Engineer: Which surface of the target does the binder cover?

Analyst: A mostly helical face, with adjoining strands, of the DUF1330 domain-containing protein from Pelistega ratti. The binder is a nanobody, numbered sequentially along its chain. All structures and outcomes here come from computation, not measurement.

Engineer: The target sequence is: MAAYIVMHIEVSNPAQYEQYKVLSSLAMKAHDAKILVRGGEEIVLEGESLKRTVIMEFPSVKAAQSFYHSSQYRRARNVREGAAKVDMCIIQGI

The starting binder is: QVQLVESGGGLVQAGGTLKLSCAASGSRVNILLMAWYRQAPGKQRELVASIFDDGDIDYADSVKGRFTISKDNAENTLYLRMNSLKPEDTAVYYCKAIAFERDELVNYWGQGTQVTVSS

Structure prediction before any mutation:
């Protein structure tokens, strides 16, 4: 069953965040991540805006965990430090 | 090595249109992102728009709906079409490229082109 990484990001330093986007893209390619949503337009139906949303699909929870803890993505996370407030989780799909 | 050369800046009346170009040369680098930044006098350089190698595009809120970024991959040229220009769009506009070289990200900047919007 597929698993998903869901991120909600409030970007405070766009220039620094661009560096993260490049490094995270390389990490996604290295781990066969399938990008489903990457900062797409949001239509708020209830509650507050979730700001920027990213959704990635993986073949399993274990694959998603491996991506998150990989050296490639850790490097991207380090570059992101201070440039955004991030809420991020892995969700088991149906 | 990447070299970026901007062109198309100038003086324009409010409400007008300009099209900026950025020619990238210095082949064999893997360019992953190209962007336009701008810097008004006394202000920090800010992101205007970016385009990723997979076609993902971002715009600053202040330019959404008025500016369009595009890239001609055959000519390795980045464009910025600026419509409905306002005096607050007055700035030096810089082209930026991010390449992946020897396991490192490398940022390249152009020299900038002046855009002046008169009221």

Each step makes swaps in the incumbent, the best binder so far. The first puts glutamine in place of Asp53, tyrosine in place of Phe100 and valine in place of Leu105. Asp53 pairs with target Lys29, Phe100 touches target Leu26, and Leu105 touches target Val22 and Leu23. Could this boost binding?

Analyst: No, predicted binding stays level, so the starting design remains. Tyrosine keeps the Leu26 contact and valine keeps only Leu23. The Lys29 salt bridge goes, as does one from binder Asp103 to target Arg75, so neither seems essential.

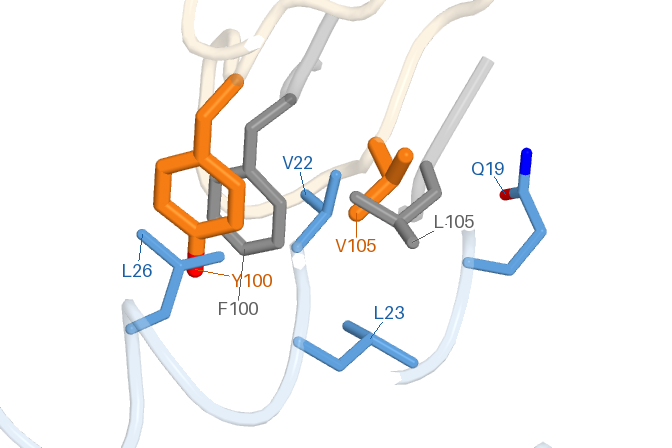
Valine for Leu105 and tyrosine for Phe100 near target Val22, Leu23 and Leu26, with old side chains gray, new ones orange and target residues blue. Dashes in these pictures mark polar contacts in a single prediction; some don't hold up in repeat predictions, and the text doesn't count them.

Engineer: Asp56 in CDR2 forms salt bridges with target Lys21 and Arg38, and lies against the latter. What affinity change is expected with asparagine in its place?

Analyst: A large predicted increase, making this the incumbent. Asn56 still rests on Arg38, without either salt bridge. Binder Asp54 and Asp58 are nearby, so a neutral amide may relieve crowded negative charge.

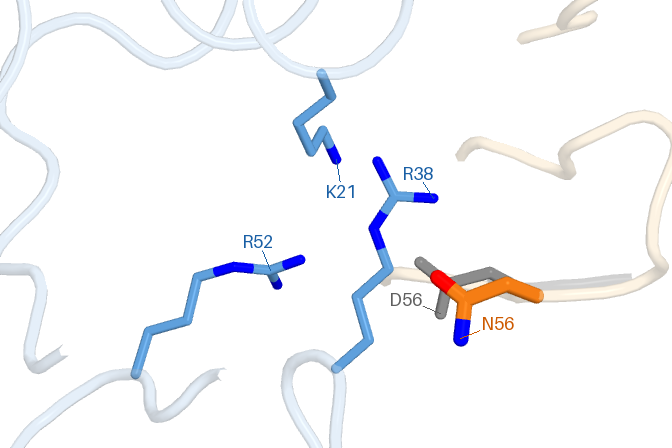
Asparagine for Asp56, with target Lys21, Arg38 and Arg52.

Engineer: Phe52 in CDR2 lies against target Lys21, Val22 and Arg38. What is the effect of lysine in its place?

Analyst: Negative, and strongly so in the prediction. No reliable binding arrangement emerges. A positive charge beside Lys21 and Arg38 is probably repelled.

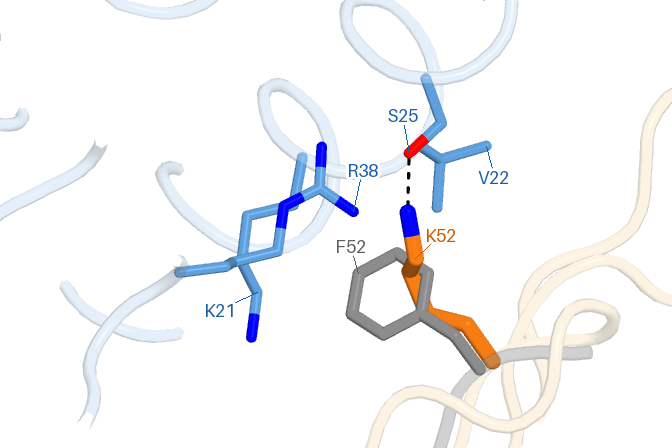
Lysine for Phe52, with target Lys21, Val22, Ser25 and Arg38.

Engineer: Leu32 in CDR1 touches target Val22 and Leu26. With tyrosine in its place, the variant and the incumbent bind about equally. True or false?

Analyst: True, as modelled, so leucine stays. Tyrosine covers the same pair, while binder Leu47 gains contact with target Glu18 and binder Asp54 pairs with target Arg38. The site seems to accept a ring without rewarding it.

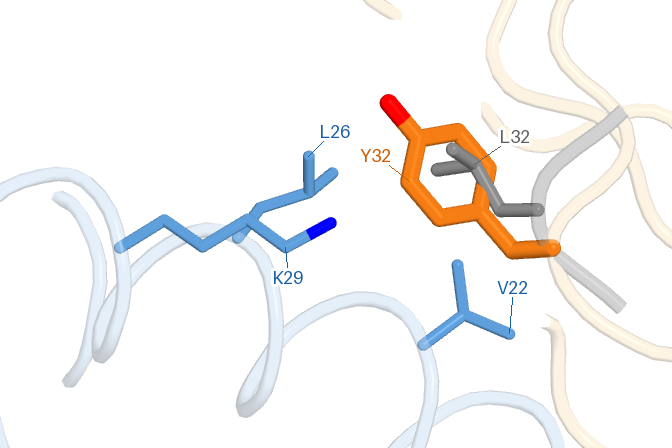
Tyrosine for Leu32, with target Val22, Leu26 and Lys29.

Engineer: Its neighbor Leu33 sits against target Glu18 and Val22. Could lysine in its place give a tighter hold?

Analyst: No, the predicted hold is far looser, with no dependable placement. Pairing with Glu18 looks plausible, but burying a charge against Val22 probably costs more.

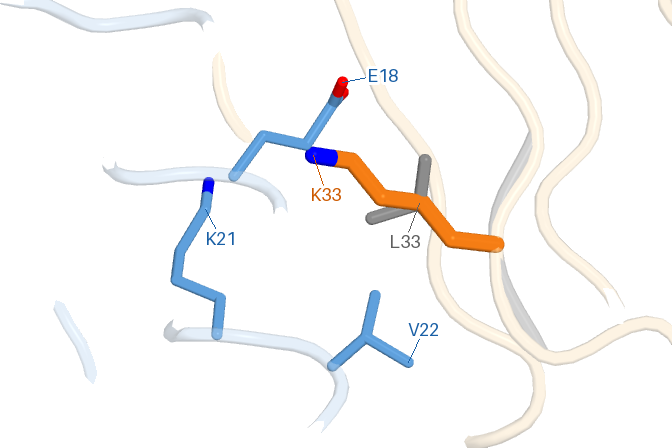
Lysine for Leu33, overlaid on the earlier pose, with target Glu18, Lys21 and Val22.

Engineer: Next come arginine in place of Phe52, glutamate in place of Asp54 and phenylalanine in place of Leu105. Phe52 touches target Lys21, Val22 and Arg38, Asp54 has no steady partner, and Leu105 touches target Gln19, Val22 and Leu23. Could these improve binding?

Analyst: No, they likely reduce it greatly, and the complex is left uncertain. The swaps cannot be separated, though arginine repeats the positive charge that fares badly alone at binder position 52.

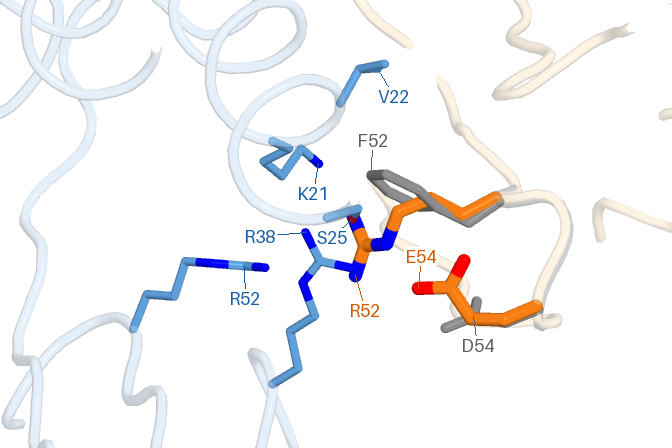
Arginine for Phe52 and glutamate for Asp54, overlaid on the earlier pose, with target Lys21, Arg38 and Arg52.

Engineer: Asn56 rests on target Arg38. How should affinity change with valine in its place?

Analyst: A decrease is predicted. Valine only grazes Arg38. Removing the charge is apparently not enough, and the amide's shape and polarity may suit the arginine better.

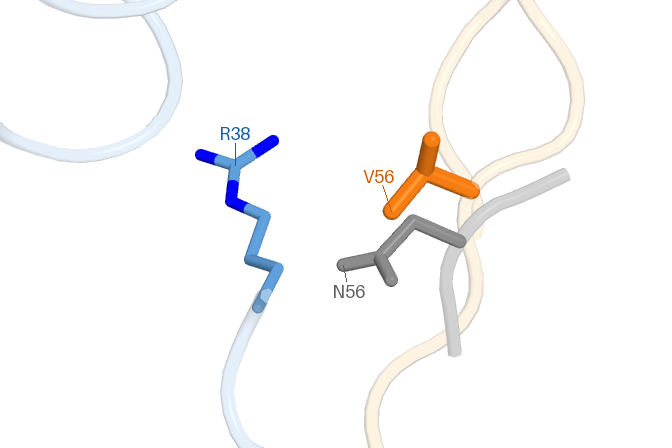
Valine for Asn56, with target Arg38.

Engineer: Now take tyrosine in place of Leu33, isoleucine in place of Phe100 and threonine in place of Leu105. On the target, Leu33 touches Glu18 and Val22, Phe100 touches Leu23 and Leu26, and Leu105 touches Gln19, Val22 and Leu23. The effect?

Analyst: Negative, by prediction. Tyrosine keeps both contacts and hydrogen-bonds to Glu18, but that glutamate loses binder Tyr37 and Lys96 as partners and ends up near the like-charged binder Asp58. Isoleucine reaches only Leu26, and threonine hardly meets the helix. Either the rearrangement or the thinner hydrophobic cover could be responsible.

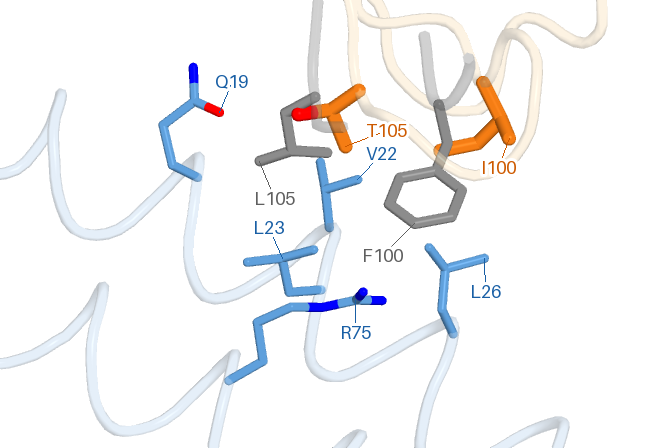
Threonine for Leu105 and isoleucine for Phe100, with target Gln19, Val22, Leu23 and Leu26.

Engineer: Asp58 in CDR2 forms salt bridges with target Lys21 and Arg52. With leucine in its place, binding is about the same. True or false?

Analyst: False; the variant is predicted to bind far worse and finds no convincing fit. Leucine presumably leaves those two positive groups without their shared partner.

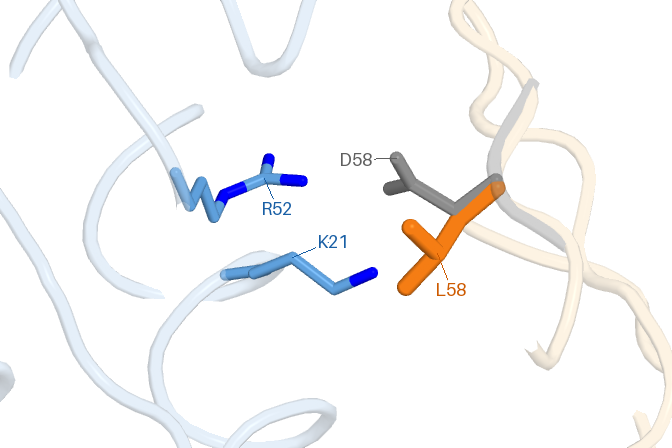
Leucine for Asp58, overlaid on the earlier pose, with target Lys21 and Arg52.

Engineer: Consider arginine in place of Leu32, arginine in place of Lys96 and asparagine in place of Asp103. Leu32 touches target Val22 and Leu26. In CDR3, Lys96 pairs with target Glu18, and Asp103 holds target Arg75 by a salt bridge and a backbone hydrogen bond. Could these tighten the hold?

Analyst: Yes, the modelled hold is tighter, and all three enter the incumbent. Arg32 keeps Val22, though it nears the like charge of target Lys29. Arg96 hydrogen-bonds to the backbone of target Ala15, and Asn103 holds Arg75 through hydrogen bonds alone. Binder Ser50 gains bonds to target Glu18 and Lys21, while Phe52 leaves Val22. The new polar network may explain the gain, but no single swap can be credited.

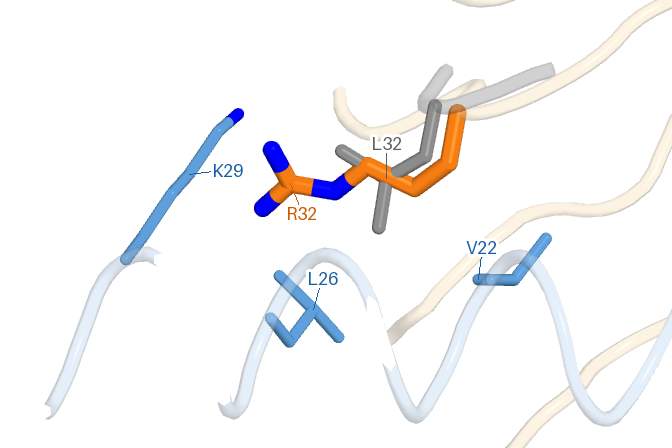
Arginine for Leu32, with target Val22, Leu26 and Lys29.

Engineer: Asp58 still bridges target Lys21 and Arg52. Could tyrosine in its place strengthen binding?

Analyst: No, it likely weakens it sharply, with no trustworthy docking. A ring can lie against positive groups, but as with leucine, the missing negative charge seems decisive.

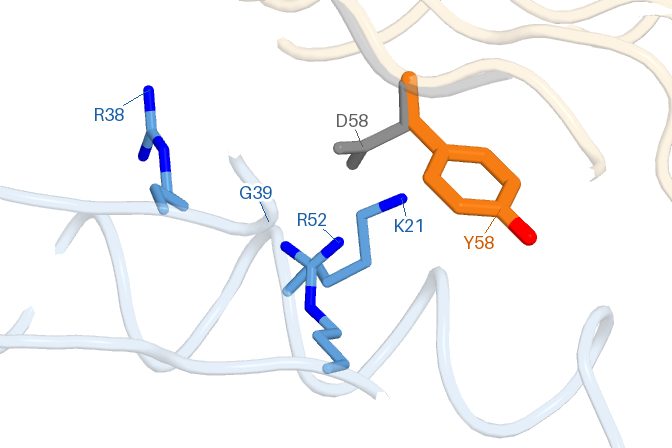
Tyrosine for Asp58, overlaid on the earlier pose, with target Lys21, Arg38 and Arg52.

Engineer: Arg96 bonds to the backbone of target Ala15. What is the expected affinity change with leucine in its place?

Analyst: A large predicted decrease. Leucine just brushes target Glu18 and the binder shifts, parting its Tyr37 from Ala15 and its Ser50 from Glu18. A long hydrogen-bond donor here probably helps seat the framework.

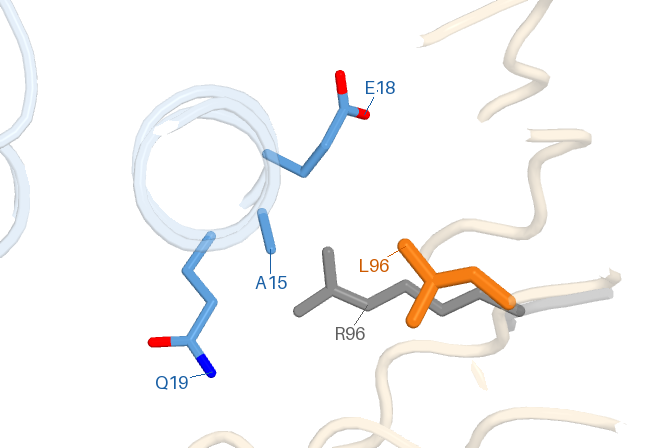
Leucine for Arg96, with target Ala15, Glu18 and Gln19.

Engineer: Phe52 now touches target Lys21, Ser25 and Arg38. What does aspartate in its place do?

Analyst: Negative, with a steep predicted drop. The binder docks differently, with Asp52 bonding to target Gln72 and Arg75. Since either charge fares badly, the original site seems to need nonpolar contact despite its positive surroundings.

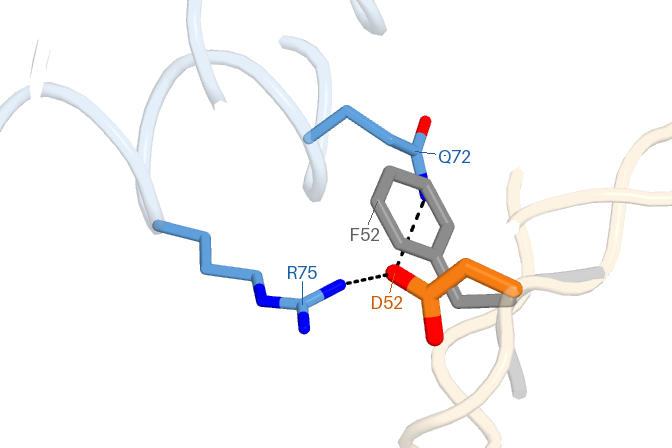
Aspartate for Phe52, the old binder overlaid on the variant's pose, with target Gln72 and Arg75.

Engineer: Then take leucine in place of Phe52, against those same three target residues. The variant and the incumbent bind about equally. True or false?

Analyst: False; the variant is predicted to bind better and becomes the incumbent. Leu52 touches only Lys21, and binder Leu47 regains a contact with target Pro14. A smaller nonpolar group may let the surfaces settle together, though the contacts alone do not explain the gain.

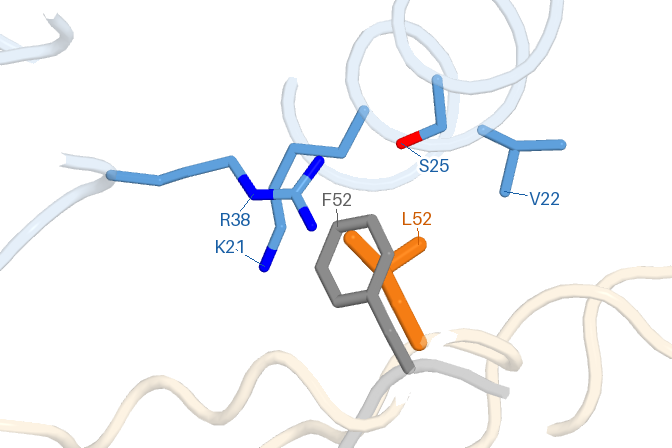
Leucine for Phe52, with target Lys21, Val22, Ser25 and Arg38.

Engineer: Take tyrosine in place of Leu52, lysine in place of Arg96 and aspartate in place of Asn107. Leu52 touches target Lys21, Arg96 bonds to target Ala15, and Asn107 skims target Gln19. Could the hold get tighter?

Analyst: No, a far looser hold is predicted, without a credible arrangement. Earlier incumbents accommodate Lys96, so tyrosine's bulk or a new acid near target Glu18 is more suspect, but neither is isolated.

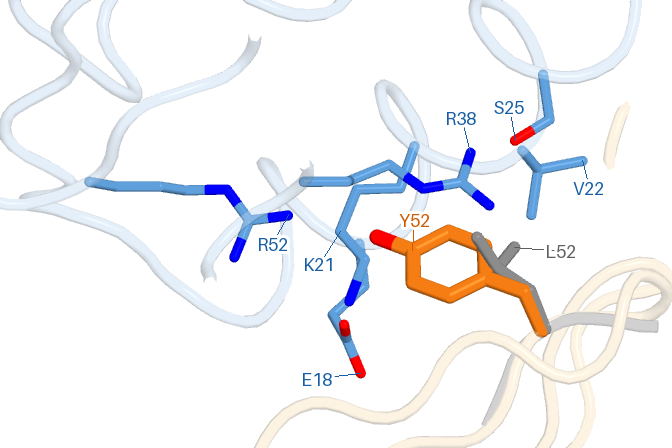
Tyrosine for Leu52, overlaid on the earlier pose, with target Lys21, Val22, Ser25 and Arg38.

Engineer: What about histidine in place of Asp54, tyrosine in place of Arg96 and leucine in place of Glu104? Asp54 now pairs with target Arg38, Arg96 bonds to target Ala15, and Glu104 only just reaches target Arg75. Could these boost binding?

Analyst: No, they likely cut it severely, leaving the binder's position unresolved. Losing Arg96 may matter, as it does with leucine, but the two lost acids could contribute.

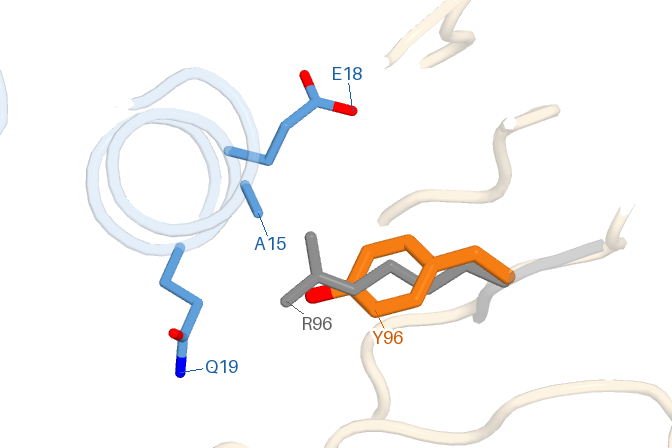
Tyrosine for Arg96, overlaid on the earlier pose, with target Ala15, Glu18 and Gln19.

Engineer: Which design is best overall?

Analyst: The one carrying Arg32, Leu52, Asn56, Arg96 and Asn103. It is predicted to bind far better than the start, with a confidently modelled interface.

Its sequence is: QVQLVESGGGLVQAGGTLKLSCAASGSRVNIRLMAWYRQAPGKQRELVASILDDGNIDYADSVKGRFTISKDNAENTLYLRMNSLKPEDTAVYYCRAIAFERNELVNYWGQGTQVTVSS

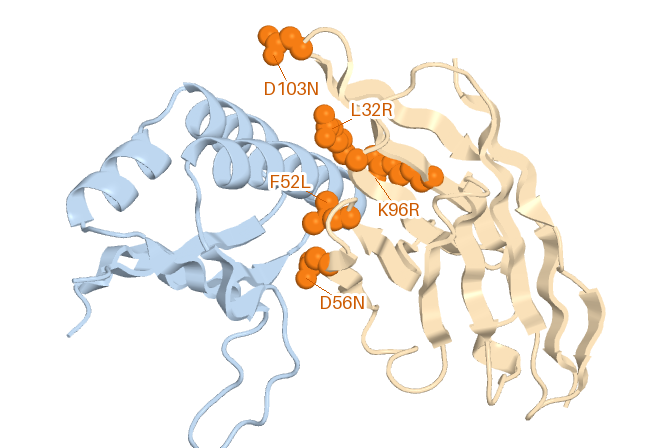
The final complex, target pale blue and binder pale orange, with side chains that differ from the start as orange spheres.

Engineer: What does this target want from a binder?

Analyst: The predictions favor hydrophobic cover over target Val22, Leu23 and Leu26, supplied by binder Leu33, Ile98, Phe100 and Leu105. Against target Lys21, Arg38 and Arg52, they favor an acid at binder position 58, a neutral amide at 56 and a modest nonpolar side chain at 52. Near target Ala15 and Glu18, they favor a long, basic hydrogen-bond donor at binder position 96, with binder Tyr37 and Ser50 bonding to the glutamate. Binder position 32 looks tolerant, and the salt bridges from 53 and 103 seem dispensable. The predictions argue against either charge at 52, lysine at 33, valine at 56, leucine at 96 and giving up the acid at 58.